# Fitting a helical minibinder to an acyl carrier protein

How can a binder cover a hydrophobic patch that is surrounded by negative charge? Nonpolar side chains gain from being buried, whereas carboxylates give up their water only at a cost. The target here, an acyl carrier protein from Bacteroidota, presents both side by side.

Target sequence: MKEELLYKIAEILEEDEITIEDELNGFDEWDSLTGLSIIALVDSEYNKTLSNEQIKQFVTVGDLVAFILE

Starting minibinder, 84 residues: IERQIRELQGRIRAAIPGFSDPRHREILSALLDDFAETVRQVRRRGAGSPGAELRRQLEYAVRRHERALASMVPRFTAKAIRNQ

On the target, L33, L36, I39, A40 and L41 form a nonpolar helical stretch, bordered by E11, E14, E29, D31, D43 and E45. The binder meets this surface with its helices 2 and 3. Each step mutates the baseline, meaning the best binder design so far. All structures and changes in binding are computed predictions, untested by experiment.

## The nonpolar stretch and its acidic borders

Step 1 is L31Y/Y60M/R64A. L31, on helix 2, grazes target L33 and L36. On helix 3, Y60 hydrogen-bonds to target E29, while R64 forms salt bridges with target E29 and D31, bonds to the E29 backbone and lies against target L33. Predicted affinity decreases. Y31 rests on target L33, but M60 and A64 leave the acids unanswered, and binder R67 loses its bond to the target E11 backbone. The missing polar contacts plausibly outweigh the added packing.

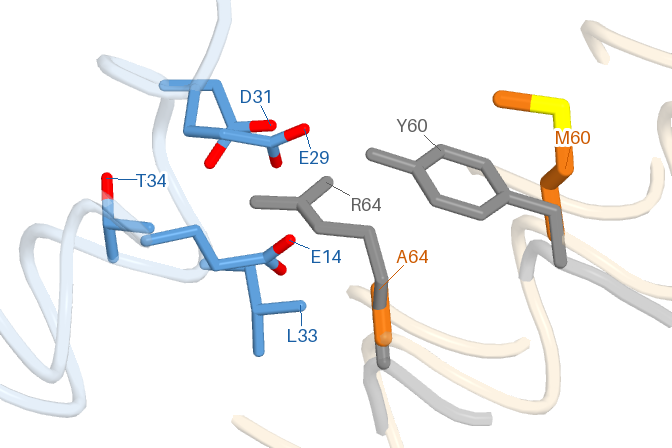
R64A and Y60M near target E29, D31 and L33, with old side chains gray, new ones orange and target residues blue. Only one of the repeated predictions is pictured each time, with dashes for its possible hydrogen bonds; some don't hold up in repeat predictions, and the text doesn't count them.

Step 2, L31I/F76Y, changes the loosely engaged L31 together with F76, which sits on target A40 from helix 3. The predicted effect is negative. I31 meets target L36 and Y76 covers target A40 and S44, while binder M72 shifts from target L36 to S37 and binder R82 releases the target S44 backbone. These rearrangements may cancel the local gains.

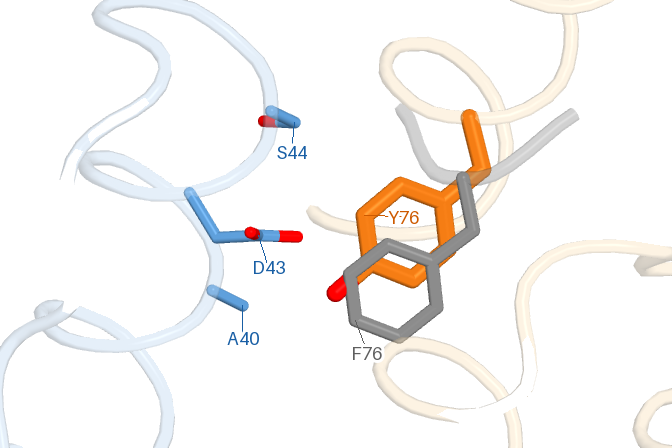
F76Y beside target A40, D43 and S44.

Step 3 combines R67L/F76W/K79Q, on and around the phenylalanine over target A40. R67 pairs with target E14 and bonds to the target E11 backbone; K79 pairs with target D43 and bonds to its backbone and to target N47. The modelled interface deteriorates. W76 spans target A40 and S44, but L67 and Q79 find no lasting partner. Removing positive charges from an acidic border is the likely cost.

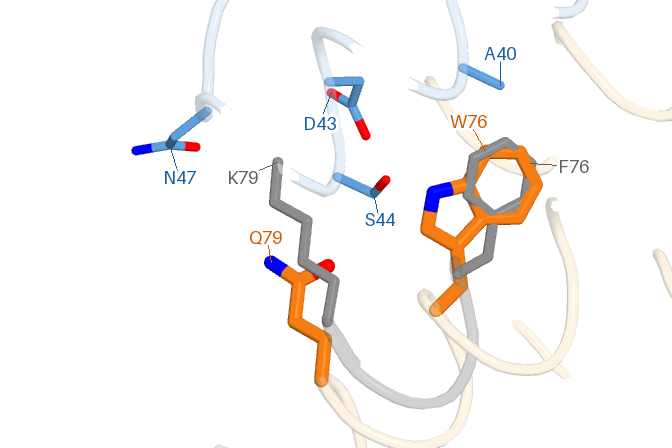
K79Q and F76W with target A40, D43, S44 and N47.

In step 4, L31F/R75Y, aromatic rings replace the lightly touching L31 and helix 3's R75, which lies along target L41 and forms a salt bridge with target E45. Predicted affinity is lower. F31 contacts target L33 and L36, and Y75 meets target L41 and E45 without the charge pairing. Binder A30 loses target L36 and binder R67 loses its backbone bond, suggesting that the rings disturb neighboring contacts.

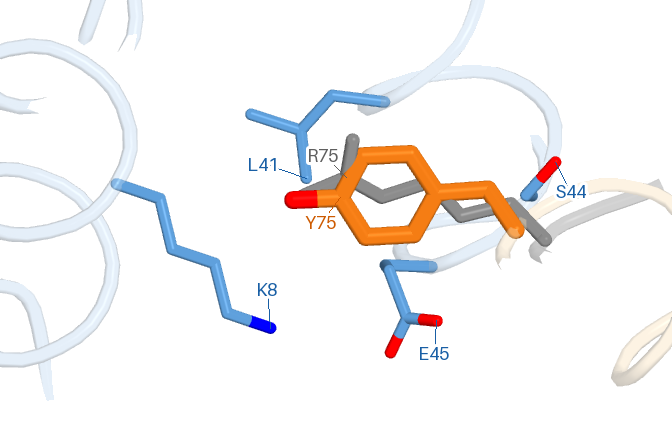
R75Y among target K8, L41, S44 and E45.

Step 5, A30P/R75K, alters the helix 2 alanine on target L36 and the arginine on target L41 and E45. Predicted affinity decreases. P30 retains its partner, but K75 touches only target S44, so keeping the charge does not keep the salt bridge. Proline, which lacks a backbone amide hydrogen, may also strain the helix.

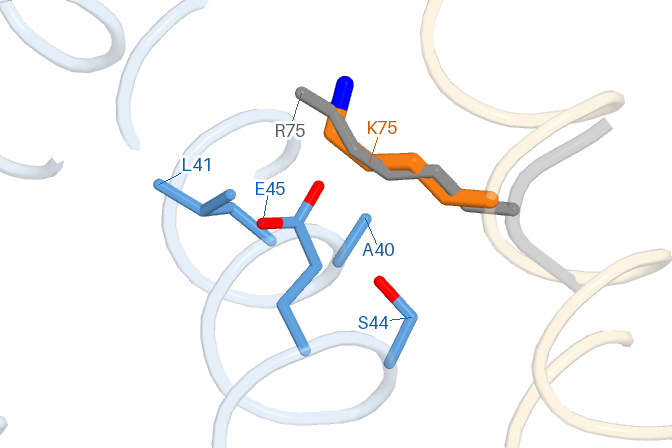
R75K next to target L41, S44 and E45.

Step 6 is R23I/D34Q/M72L. From helix 2, R23 hydrogen-bonds to the target L50 backbone and D34 to target S32; from helix 3, M72 covers target L36 and A40. The predicted effect is negative. Both hydrogen bonds disappear, L72 keeps only target A40, and binder I27 slips off that alanine. Any of these losses could be responsible.

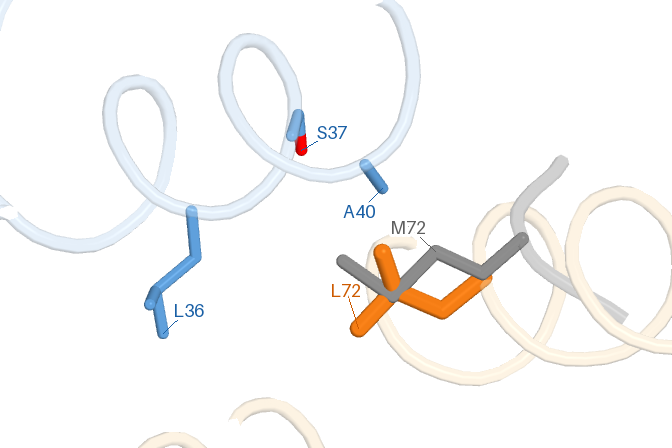
M72L facing target L36, S37 and A40.

Step 7, H65T/R75I/K79Y, works along helix 3, where H65 leans on target L33 and the two basic residues pair with target E45 and D43. The modelled interface deteriorates. T65 scarcely reaches target L33, while I75 and Y79 touch target L41 and S44 without salt bridges. Thinner packing and lost charge pairing probably both contribute.

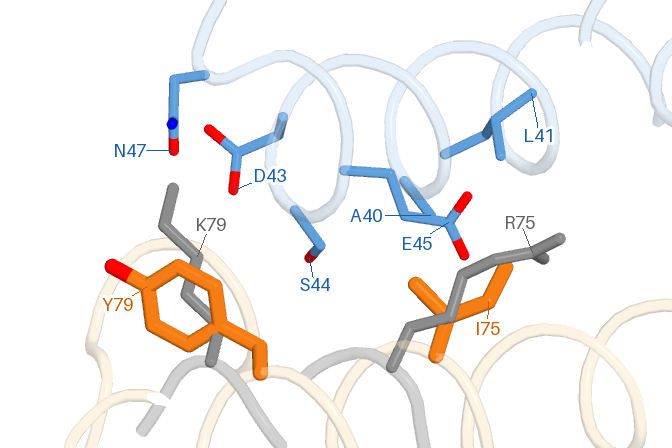
K79Y and R75I near target L41, D43, S44 and E45.

## Polar contacts at target E29, S32 and E45

Step 8 introduces Y60R/R64M/R75M. In the baseline, Y60 bonds to target E29, R64 pairs with target E29 and D31, and R75 with target E45. Predicted affinity is essentially unchanged, and the baseline stays. R60 now forms a salt bridge with target E29, M64 touches target E14, and M75 spreads across target A40, L41 and S44. These contacts may offset those given up by the two arginines.

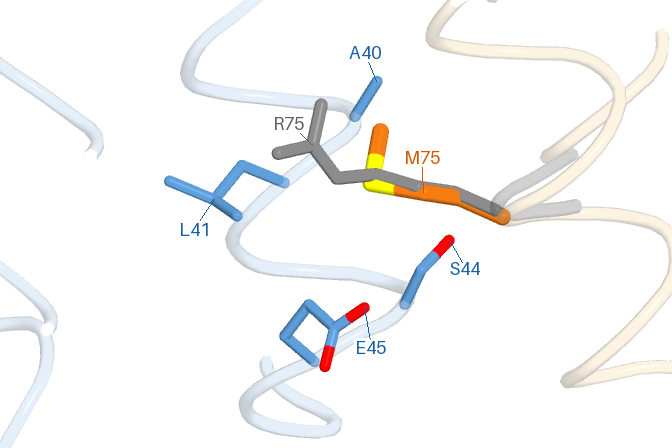
R75M with target A40, L41, S44 and E45.

Step 9, A30P/D34E, is confined to helix 2, where A30 meets target L36 and D34 bonds to target S32. Predicted affinity is lower. Both contacts survive, so they do not explain the result. Helix strain from proline would fit this step and step 5, although A30P is never tested alone.

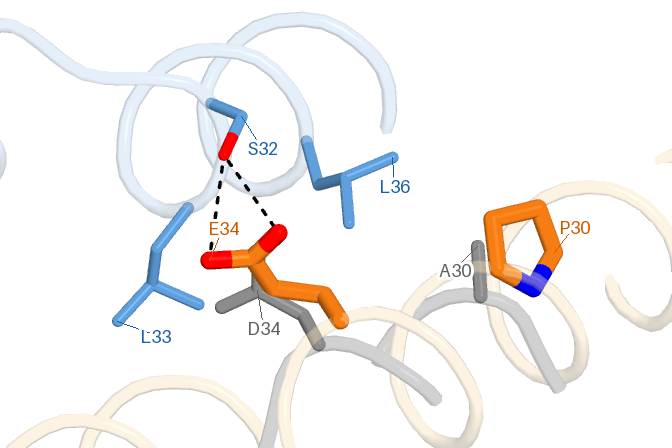
D34E and A30P beside target S32, L33 and L36.

Step 10, Y60L/R75Q/R82L, replaces the helix 3 partners of target E29, E45 and the S44 backbone, respectively. The predicted effect is roughly neutral, and the mutations are not kept. L60 and L82 make no steady contact, and Q75 only brushes the target. The original polar contacts therefore seem dispensable here, perhaps because water competes well for them.

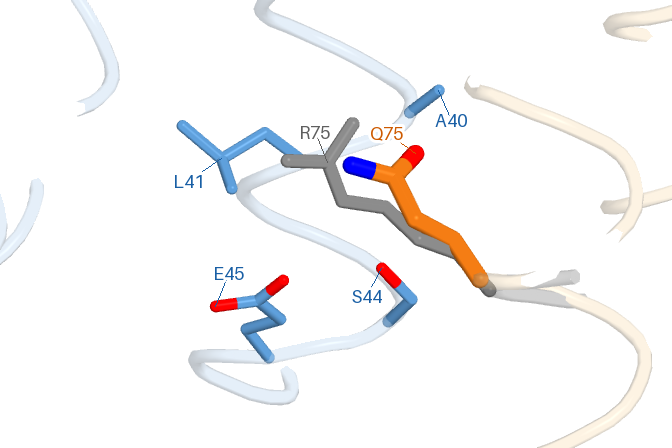
R75Q near target A40, L41, S44 and E45.

Step 11 is G10E/D34N/R75L. G10, in helix 1, has no stable target contact; D34 bonds to target S32, and R75 engages target L41 and E45. Predicted affinity increases, and this design becomes the baseline. N34 preserves the hydrogen bond, L75 lies against target L41, S44 and E45, and binder R63 gains a salt bridge with target E14. E10 has no target partner. Leucine may suit this partly nonpolar surface, asparagine removes a negative charge facing an acidic protein, and replacing glycine may steady helix 1. Their contributions cannot be separated.

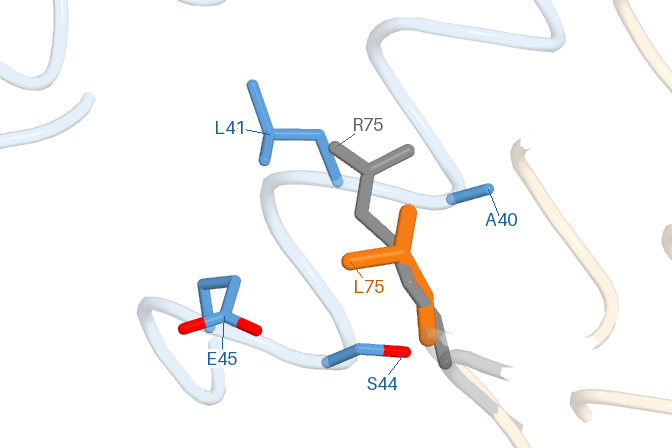
R75L against target A40, L41, S44 and E45.

## The surface around target I12 and S37

Step 12, Y60R/S71Y, changes the tyrosine bonded to target E29 and a helix 3 serine that has no lasting contact. The modelled interface improves, and both mutations carry forward. R60 forms a salt bridge with target E29, and Y71 reaches target I12 and S37. Binder R63 loses its salt bridge, and binder I27 and M72 leave target A40. Newly covered surface and charge pairing plausibly outweigh these losses, though neither mutation is isolated.

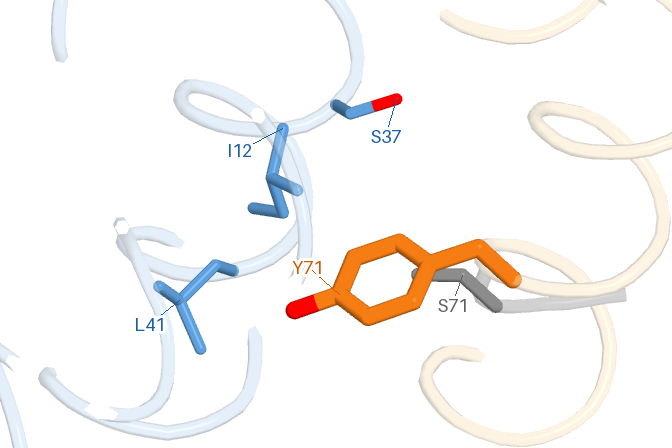
S71Y with target I12, S37 and L41.

Step 13 makes R60N/R67H/A68L. R60 pairs with target E29, R67 pairs with target E14 and bonds to the backbone of target E11 and I12, and A68 sits against target L33. Predicted affinity is far lower. N60 and H67 disengage, and binder R23 loses its backbone bond, while L68 touches target L33 and S37. The lost salt bridges are a likely cause, and leucine may also be too large for this spot on helix 3.

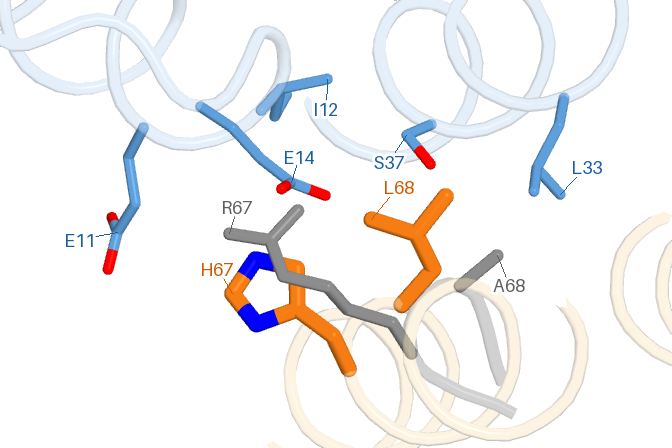
A68L and R67H near target E11, I12, E14, L33 and S37.

## The edge at target D43 and the packing around target L33

Step 14 is H24S/S49A/P74A. H24, on helix 2, hydrogen-bonds to target D43; the binder's loop residue S49 and helix 3 residue P74 have no steady contacts. Predicted affinity is higher, so all three mutations enter the baseline. None of the new side chains engages the target, but binder I27 now rests on target A40 and D43. Meanwhile, binder K79 loses its backbone bond and binder D21 comes near the like charge of target D43. The contacts offer no clear explanation; removing a helical proline may help the binder hold its shape.

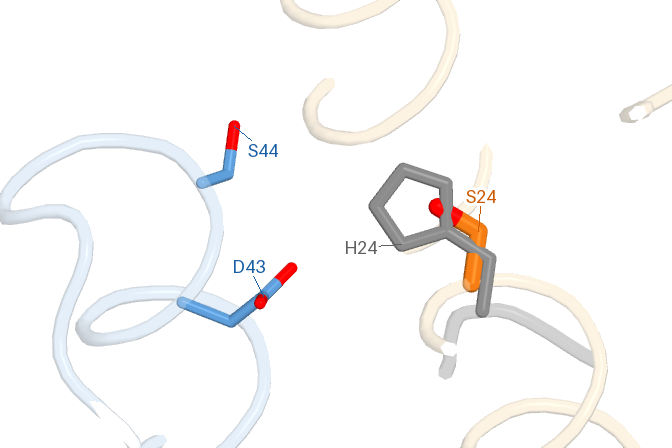
H24S beside target D43 and S44.

Step 15, L31I/H65F/F76L, concerns the nonpolar center: L31 skims target L33 and L36, H65 contacts target L33, and F76 covers target A40. The predicted effect is strongly negative. I31 and F65 both meet target L33, while L76 leaves target A40 and only grazes target D43. Uncovering the alanine may be costly, as may crowding around target L33.

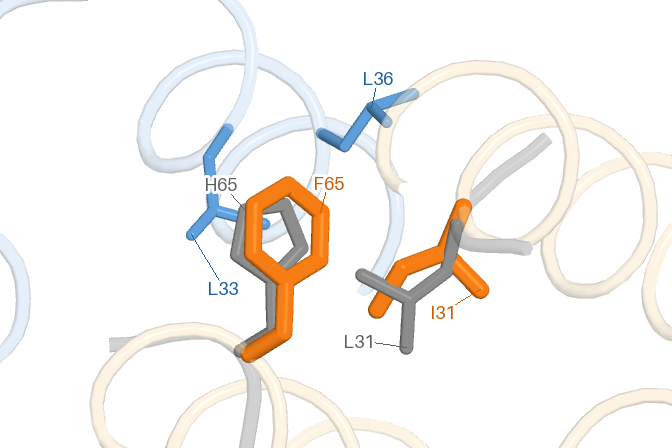
L31I and H65F around target L33 and L36.

Step 16 applies A68Y/K79N/R82S. A68 adjoins target L33, K79 pairs with target D43 and touches target S44, and R82 hydrogen-bonds to that serine. The modelled interface deteriorates sharply. Y68 bonds to the target I12 backbone and contacts target L33, T34 and S37, but N79 lacks the salt bridge, S82 disengages, and binder N34 loses its contact with target L36. As in step 13, bulk at position 68 may wedge the helices apart, although both steps also remove positive charge.

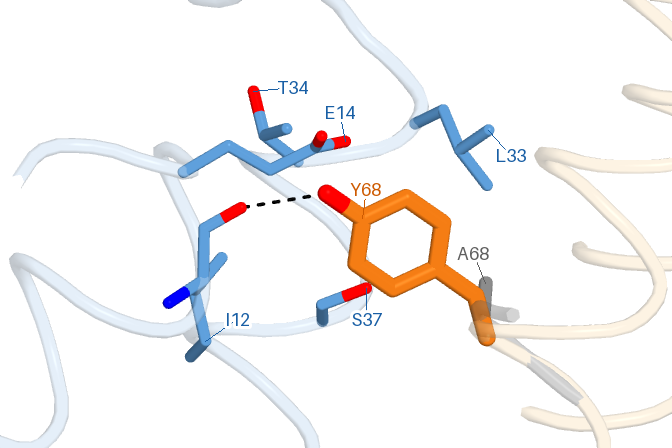
A68Y among target I12, L33, T34 and S37.

## The whole interface

The best design is that of step 14, carrying G10E/H24S/D34N/S49A/Y60R/S71Y/P74A/R75L. Its predicted affinity is far higher than that of the start, and its interface is modelled with confidence.

Final sequence: IERQIRELQERIRAAIPGFSDPRSREILSALLDNFAETVRQVRRRGAGAPGAELRRQLERAVRRHERALAYMVALFTAKAIRNQ

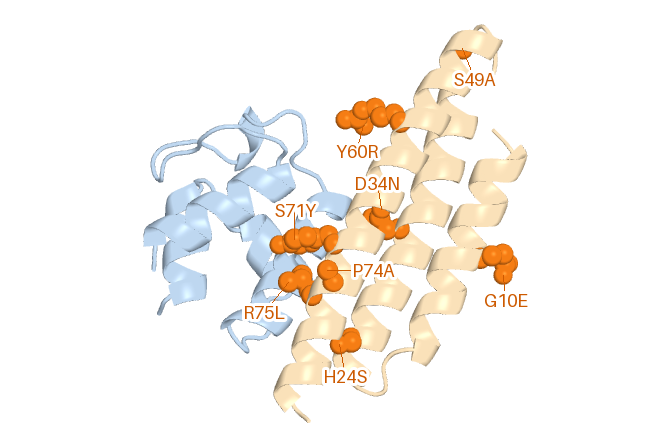
The final complex, with the target pale blue, the binder pale orange and side chains that differ from the start as orange spheres.

The predictions favor a closely fitted nonpolar center with positive charges along its border, though grouped mutations make each assignment an inference. At the border, binder R60 and R64 answer target E29, R64 also answers target D31, R67 pairs with target E14, and K79 with target D43. A neutral asparagine at binder position 34 suffices for the hydrogen bond to target S32.

In the center, the favored binder has small alanines at 30 and 68, histidine at 65 against target L33, and hydrophobic I27, M72 and F76 over target L36, I39 and A40. It extends this cover with tyrosine at 71, toward target I12 and S37, and leucine at 75 on target L41, where a salt bridge to nearby target E45 appears unnecessary.

The predictions disfavor designs that put proline into helix 2, enlarge position 68, replace L31 or F76, or strip the charge from R67 or K79, even when the new side chains make contacts of their own.